Side-chain changes in a minibinder against an HMA domain protein

The target is an HMA (heavy-metal-associated) domain-containing protein from the Pasteurellaceae.

Target sequence: MKKLIQFPVYVTLFCVMLLNPLHATENNEKHVVIQIKEMTCQLCAYLVNKALRDVKGVISTKASIKEHQVQVIAESDVDNETLKAAIYKLNYTPEIVSTEN

Starting binder, 84 residues: SLREYMRRFAREMEGMSWEEFVREGERLLRTIRREARMSEEIENLLRAAEERFRMMRERNLREERYVMNARMGLRDLFELVENQ

Here is the predicted structure of the unmutated complex.
């Protein structure tokens, strides 16, 4: 006896499981790491931190001269291009390394 | 006064030659260190500015980006000192 009617029940349950994405990162903050090769001195790091902190929605910044990187915590609606624009104004070359929402 | 010195320097620094800027900038930073009331924030930025001017002089750094960043650092330092 073929149970063809039973087969749709398993497919339906499987599809419902797929509609619950566990990877959805619904939060209001994001963590952006930006590479800045020109950030090689104390004044460079100061200017980068200040320029980023002046962007609306930036919560905190942590510049590392050793790694030539700045870690930025911002509201999730802050565009990465807005962060890069702030650094371009210093005549530096920003490169997004990672973004975690 | 230190305030008048900083304000005059801010108005004039873009018109200085590189040699004047480095020489007069180091002189200004020595005056700030001597006369300003220090806070942690002022000390940190003052040290960073002193490092930049020393590097410019010792390594002959003439590119506009180095000079522009030095001017930006000085403007922020002057604001911190004036807002004590």
């Amino acid at each position: 006896m073929k149970k063809l009617i039973q087969f749709p029940v398993y497919v339906t349950l499987f599809c419902v499981m797929l509609l619950n994405p566990l990877h959805a990162t619904e939060n209001n903050e994001k963590h952006v790491v930006i590479q800045i090769k020109e950030m090689t001195c104390q004044l460079c790091a100061y200017l980068v931190n200040k320029a980023l902190r002046d962007v609306k929605g930036v919560i905190s910044t942590k510049a590392s001269i050793k790694e030539h990187q700045v870690q930025v915590i911002a509201e999730s609606d802050v565009d990465n291009e807005t962060l890069k624009a702030a650094i371009y104004k210093l005549n530096y070359t920003p490169e997004i390394v990672s973004t975690e929402n | 006064s230190l305030r008048e010195y900083m304000r005059r320097f801010a108005r004039e620094m873009e018109g200085m030659s590189w040699e004047e800027f480095v020489r007069e900038g180091e002189r200004l930073l020595r005056t700030i260190r001597r006369e300003a009331r220090m806070s942690e924030e002022i000390e940190n930025l003052l040290r960073a500015a002193e490092e930049r001017f020393r590097m410019m002089r010792e390594r002959n750094l003439r590119e506009e980006r180095y000079v522009m960043n030095a001017r930006m650092g000085l403007r922020d330092l002057f604001e911190l000192v004036e807002n004590q």

The site comprises target residues Q42, L43, C44, Y46, L47, K50, K89 and L90 in helices, and C41, N91 and Y92 in loops. The starting binder meets it with L45, A48, E51 and R52 from its third helix and M68, N69, M72 and D76 from its fourth.

Every structure and every shift in binding described here is computed, and none is measured. Each design makes one change to the incumbent, meaning the best binder so far, which at first is the starting sequence.

1. Is the M68Y design predicted to bind the target less well than the incumbent? Prediction: yes, less well. In the binder's fourth helix, M68 rests against target L90 and N91, whereas tyrosine only grazes target K89 and N91. Methionine can bend to follow a surface, and a rigid ring probably fits this spot less easily. M68 stays.

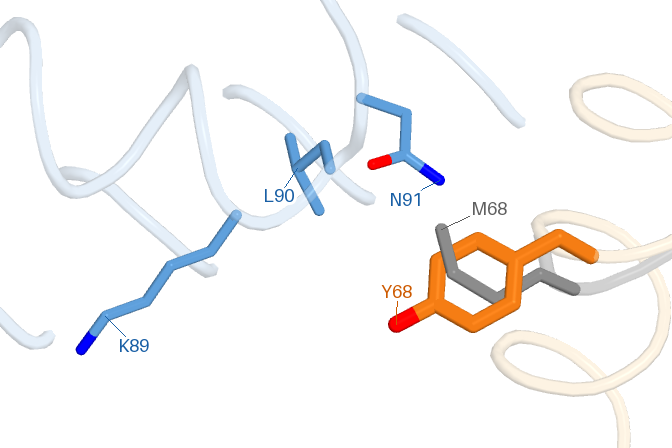
M68Y beside target K89, L90 and N91, with the old side chain gray, the new one orange and the target's residues blue. Dashes in these pictures mark polar contacts in a single prediction; the text goes by what most predictions agree on, which may be fewer bonds.

2. What happens to modelled binding if we go with E51K? Prediction: it gets much weaker. Binder E51, in the third helix, forms a hydrogen bond with the backbone of target Q42. With lysine there, the binder cannot be placed reliably on the target, so there are no new contacts to inspect. Reversing the charge is a plausible cause, and the change is dropped.

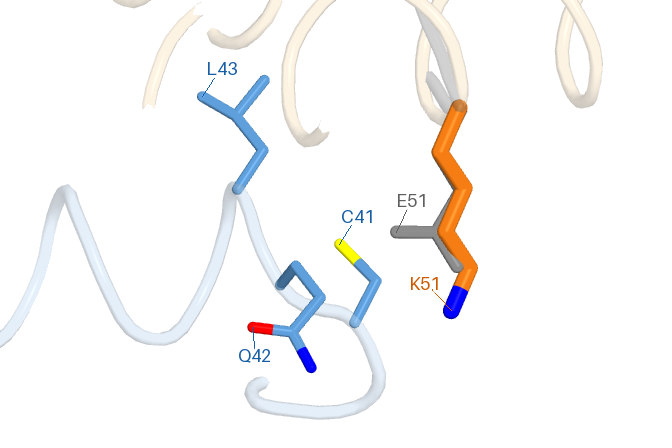
E51K, laid onto the incumbent's pose, with target C41, Q42 and L43.

3. Might you tell me whether R52Y is expected to make this a weaker binder? Prediction: not weaker; stronger, in fact. Binder R52 lies against target L43, and tyrosine keeps that contact while reaching target C41. An uncharged ring may suit this nonpolar patch better than a long, charged chain. The gain comes even though binder M68 loses touch with target L90 and N91, and binder D76 loses its hydrogen bond to target Y46. R52Y is carried forward.

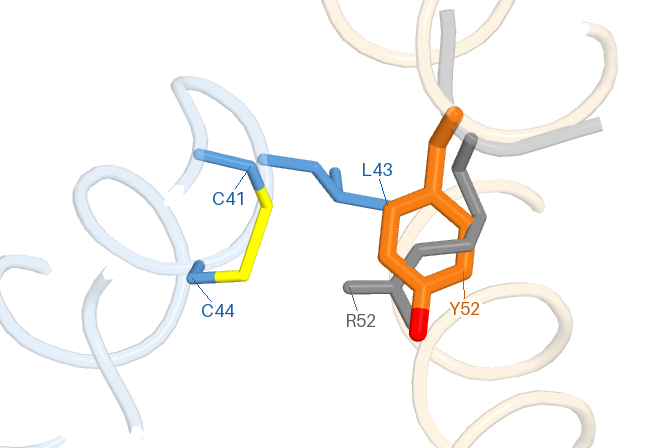
R52Y with target C41, L43 and C44.

4. Does the L80V design have weaker predicted binding than the incumbent? Prediction: yes, weaker. At binder position 80, in the fourth helix, leucine and valine both merely brush target Y46. Elsewhere, binder E41 gains a hydrogen bond to Y46 and binder M68 regains target N91, but binder N69 leaves target L47 and binder D76 no longer nestles against Y46. Valine is smaller and less suited to a helix, which might unsettle this part of the binder. L80 stays.

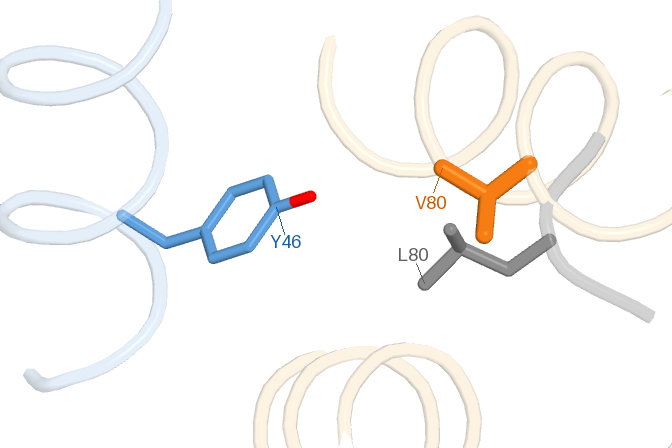
L80V with target Y46.

5. What becomes of predicted binding with L80Q? Prediction: it weakens. Glutamine skims target Y46 just as leucine does, so the contacts do not explain the loss. Perhaps this binder position prefers a hydrophobic side chain to a polar amide. The incumbent stands.

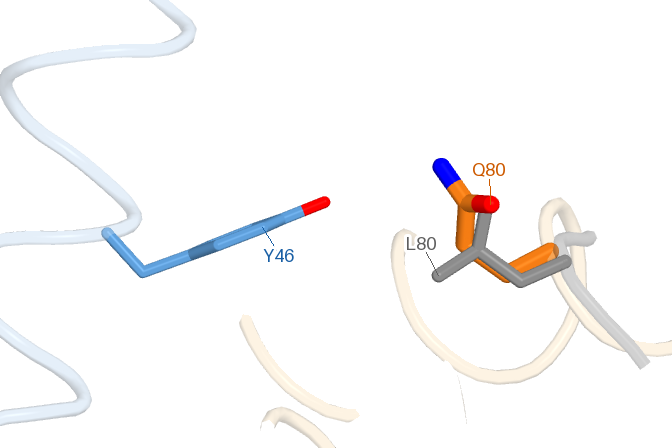
L80Q with target Y46.

6. Would you expect L80F to make this a weaker binder of the target? Prediction: not weaker, but stronger. Phenylalanine also makes only glancing contact with target Y46. However, binder M68 returns to target L90, and binder D76 recovers its hydrogen bond to Y46. Taken with valine and glutamine, this suggests that hydrophobic bulk at position 80 helps indirectly, perhaps by steadying the fourth helix. The incumbent becomes R52Y/L80F.

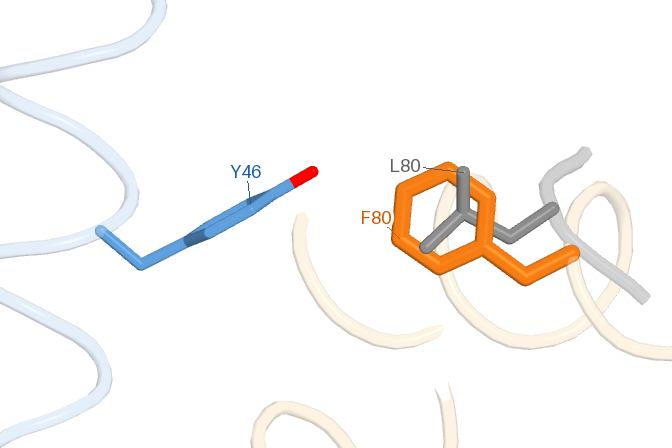
L80F with target Y46.

7. Is the A48M design modelled as binding less well than the incumbent? Prediction: yes, far less well. Binder A48, in the third helix, sits against target Q42 and L43. Methionine touches both and adds target Y46, but extra contact need not mean a better fit. The likely reading is that the two proteins approach closely here, leaving room for little more than a methyl group. A48 stays.

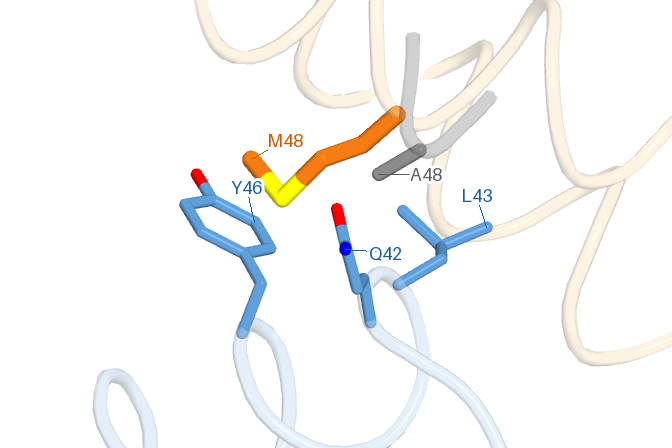
A48M with target Q42, L43 and Y46.

8. What happens to computed binding if we choose D76E? Prediction: it falls sharply. Binder D76 lies against target Y46 and K50, with a hydrogen bond to the tyrosine and a salt bridge to the lysine. Glutamate keeps its hold on K50, salt bridge included, but loses Y46. Binder M68 also parts from target L90, and binder N69 from target L47. The charge is the same, so the extra methylene seems to spoil the geometry. D76 is kept.

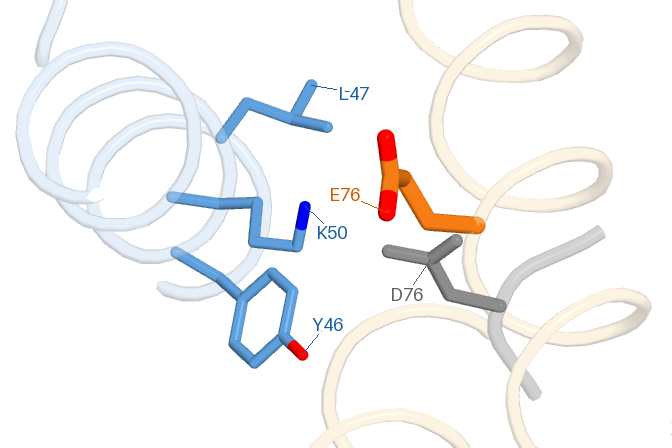
D76E with target Y46, L47 and K50.

9. Could you tell me whether Y52M is expected to weaken this binder? Prediction: yes, and by a wide margin. Binder Y52 covers target C41 and L43, while the methionine design finds no trustworthy position on the target. Being nonpolar is apparently not enough here. Methionine is long and flexible, like the original arginine, and that may count against both. Y52 stays.

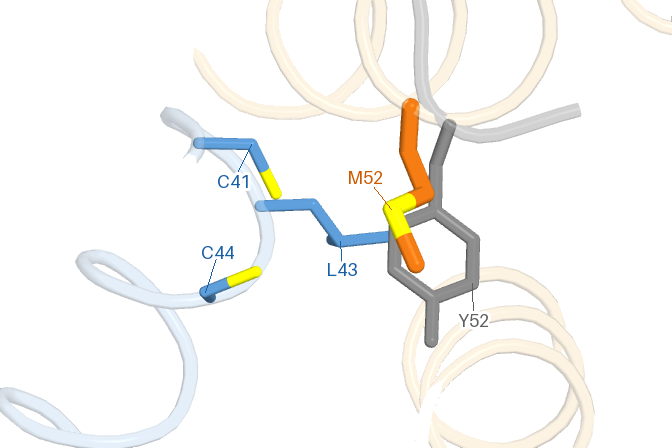
Y52M with target C41, L43 and C44.

10. Is the M68F design predicted to bind less well than the incumbent? Prediction: yes, less well. Methionine and phenylalanine both lean on target L90, so the contacts give no clear reason. Tyrosine also fares worse at this binder position, which points to the shared ring as the difficulty, more than to tyrosine's hydroxyl. M68 remains.

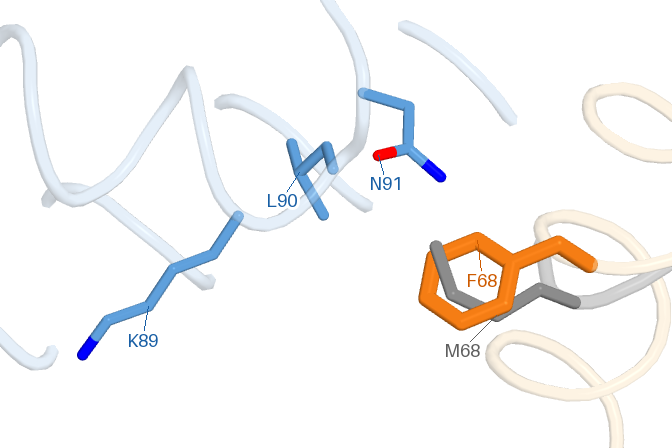
M68F with target K89, L90 and N91.

11. What happens to modelled binding if we go with N69H? Prediction: it improves. Binder N69, in the fourth helix, touches target L47 and Y92 and forms a hydrogen bond with Y92. Histidine still touches both, adds target L90, and makes its hydrogen bond to the L90 backbone instead. Its ring offers a flat face for hydrophobic neighbours and nitrogens for a polar partner, a combination that probably suits this spot. The incumbent becomes R52Y/N69H/L80F.

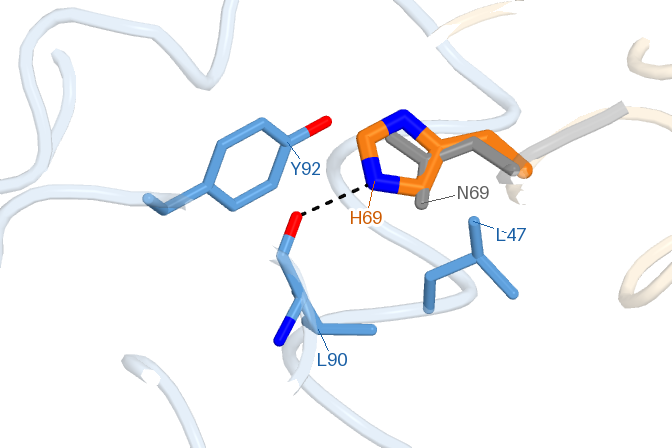
N69H with target L47, L90 and Y92.

12. Might Y52A be expected to make this a weaker binder? Prediction: not weaker, just about equivalent. Alanine keeps the contact with target L43 and gives up target C41, while binder R65 gains a contact with target Y92. So neither the ring nor the C41 contact looks essential, at least with H69 present. Tyrosine's earlier advantage may owe as much to removing arginine as to adding a ring. With no clear gain, Y52 is retained.

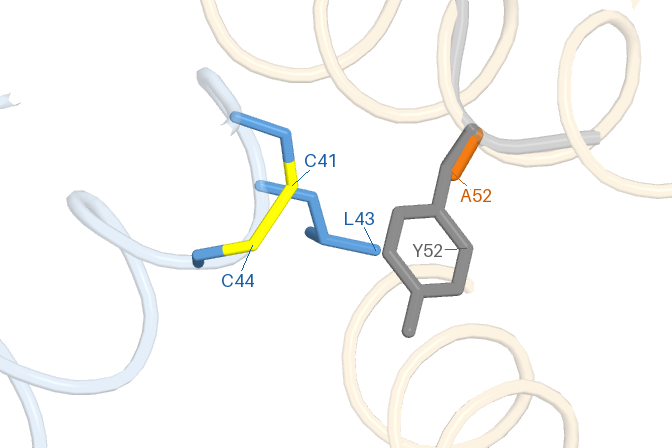
Y52A with target C41, L43 and C44.

13. Does the A48E design have weaker predicted binding than the incumbent? Prediction: yes, far weaker. Binder A48 tucks against target Q42 and L43, and with glutamate no dependable arrangement of the complex emerges. As with methionine, crowding is the likely problem, and burying a charge beside a leucine could add to it. A48 stays.

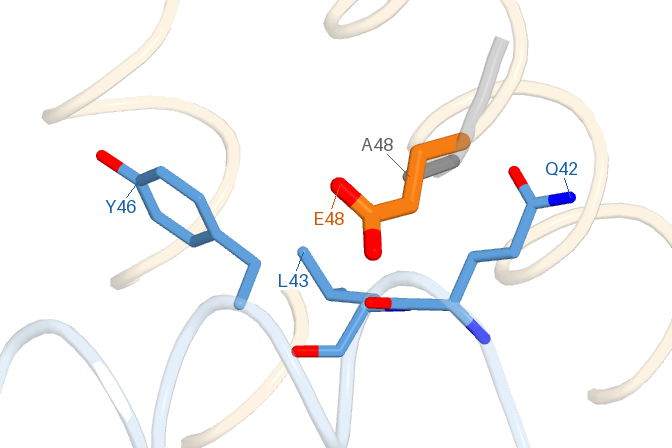
A48E, laid onto the incumbent's pose, with target Q42, L43 and Y46.

14. What becomes of computed binding with H69G? Prediction: it weakens greatly. Glycine removes the side chain that meets target L47, L90 and Y92 and bonds to the L90 backbone, and the binder's placement becomes uncertain. Glycine also tends to destabilize helices, so lost contacts and a looser fourth helix may both contribute. H69 is kept.

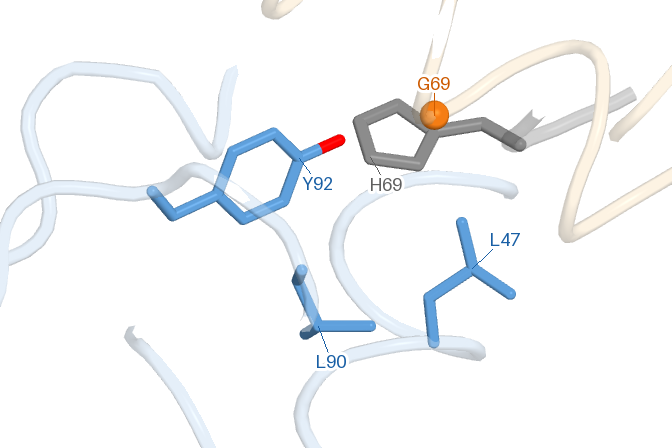
H69G with target L47, L90 and Y92.

15. Would you expect R47K to make this a weaker binder? Prediction: no, roughly equivalent. Binder R47, in the third helix, only just reaches target Q42, and the same is true of lysine. Exchanging one long, positive side chain for another at the rim of the interface presumably disturbs little. The incumbent keeps R47.

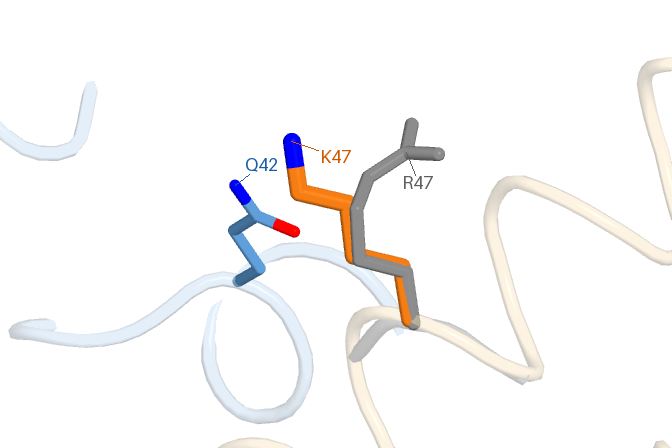
R47K with target Q42.

16. Is the E51D design predicted to bind less well than the incumbent? Prediction: no, about as well. The shorter aspartate loses binder E51's hydrogen bond to the backbone of target Q42 and has no lasting contact with the target. That bond therefore seems dispensable. Since lysine does so poorly here, charge may matter more than the contact itself. E51 stays.

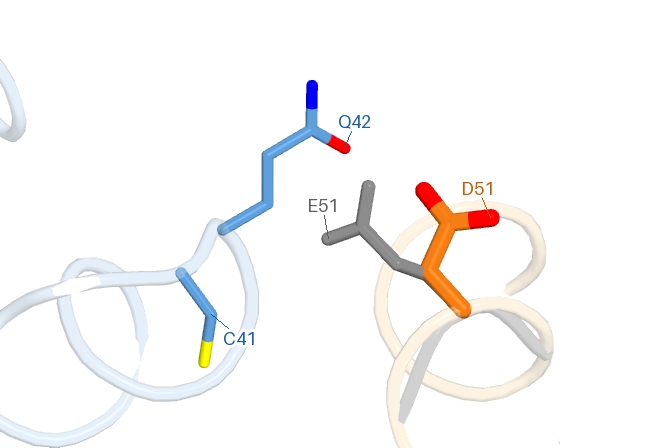
E51D with target C41 and Q42.

The best design overall is R52Y/N69H/L80F. It is predicted to bind far better than the starting binder, and its interface is modelled with confidence.

Final sequence: SLREYMRRFAREMEGMSWEEFVREGERLLRTIRREARMSEEIENLLRAAEEYFRMMRERNLREERYVMHARMGLRDLFEFVENQ

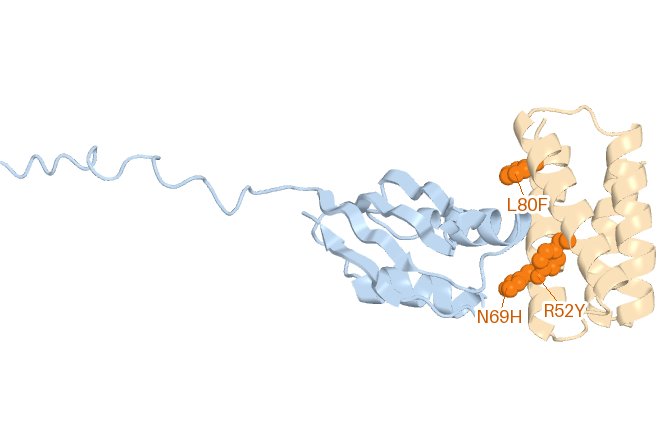
The whole final complex, with the target pale blue, the binder pale orange and the side chains that differ from the start as orange spheres.

What, then, does this target want from a binder? On the fourth helix, the predictions favor histidine at 69, lying among target L47, L90 and Y92 with a hydrogen bond to the L90 backbone, and aspartate at 76, short enough to engage both target Y46 and K50. They prefer flexible methionine at 68, against target L90, and a large hydrophobic residue at 80, although it hardly meets the target.

On the third helix, they favor a small side chain at 48, against target Q42 and L43, and an acidic one of either length at 51. At 52, over target L43, tyrosine serves and alanine does about as well, while 47 accepts either arginine or lysine. The remaining contacts come from positions left untested: binder L45 on target Y46, binder R65 on target N91, and binder M72 on target L47 and L90.

The predictions argue most strongly against bulk at 48, lysine at 51, methionine at 52, glycine at 69 and a longer acid at 76. They also disfavor aromatic rings at 68 and smaller or polar residues at 80.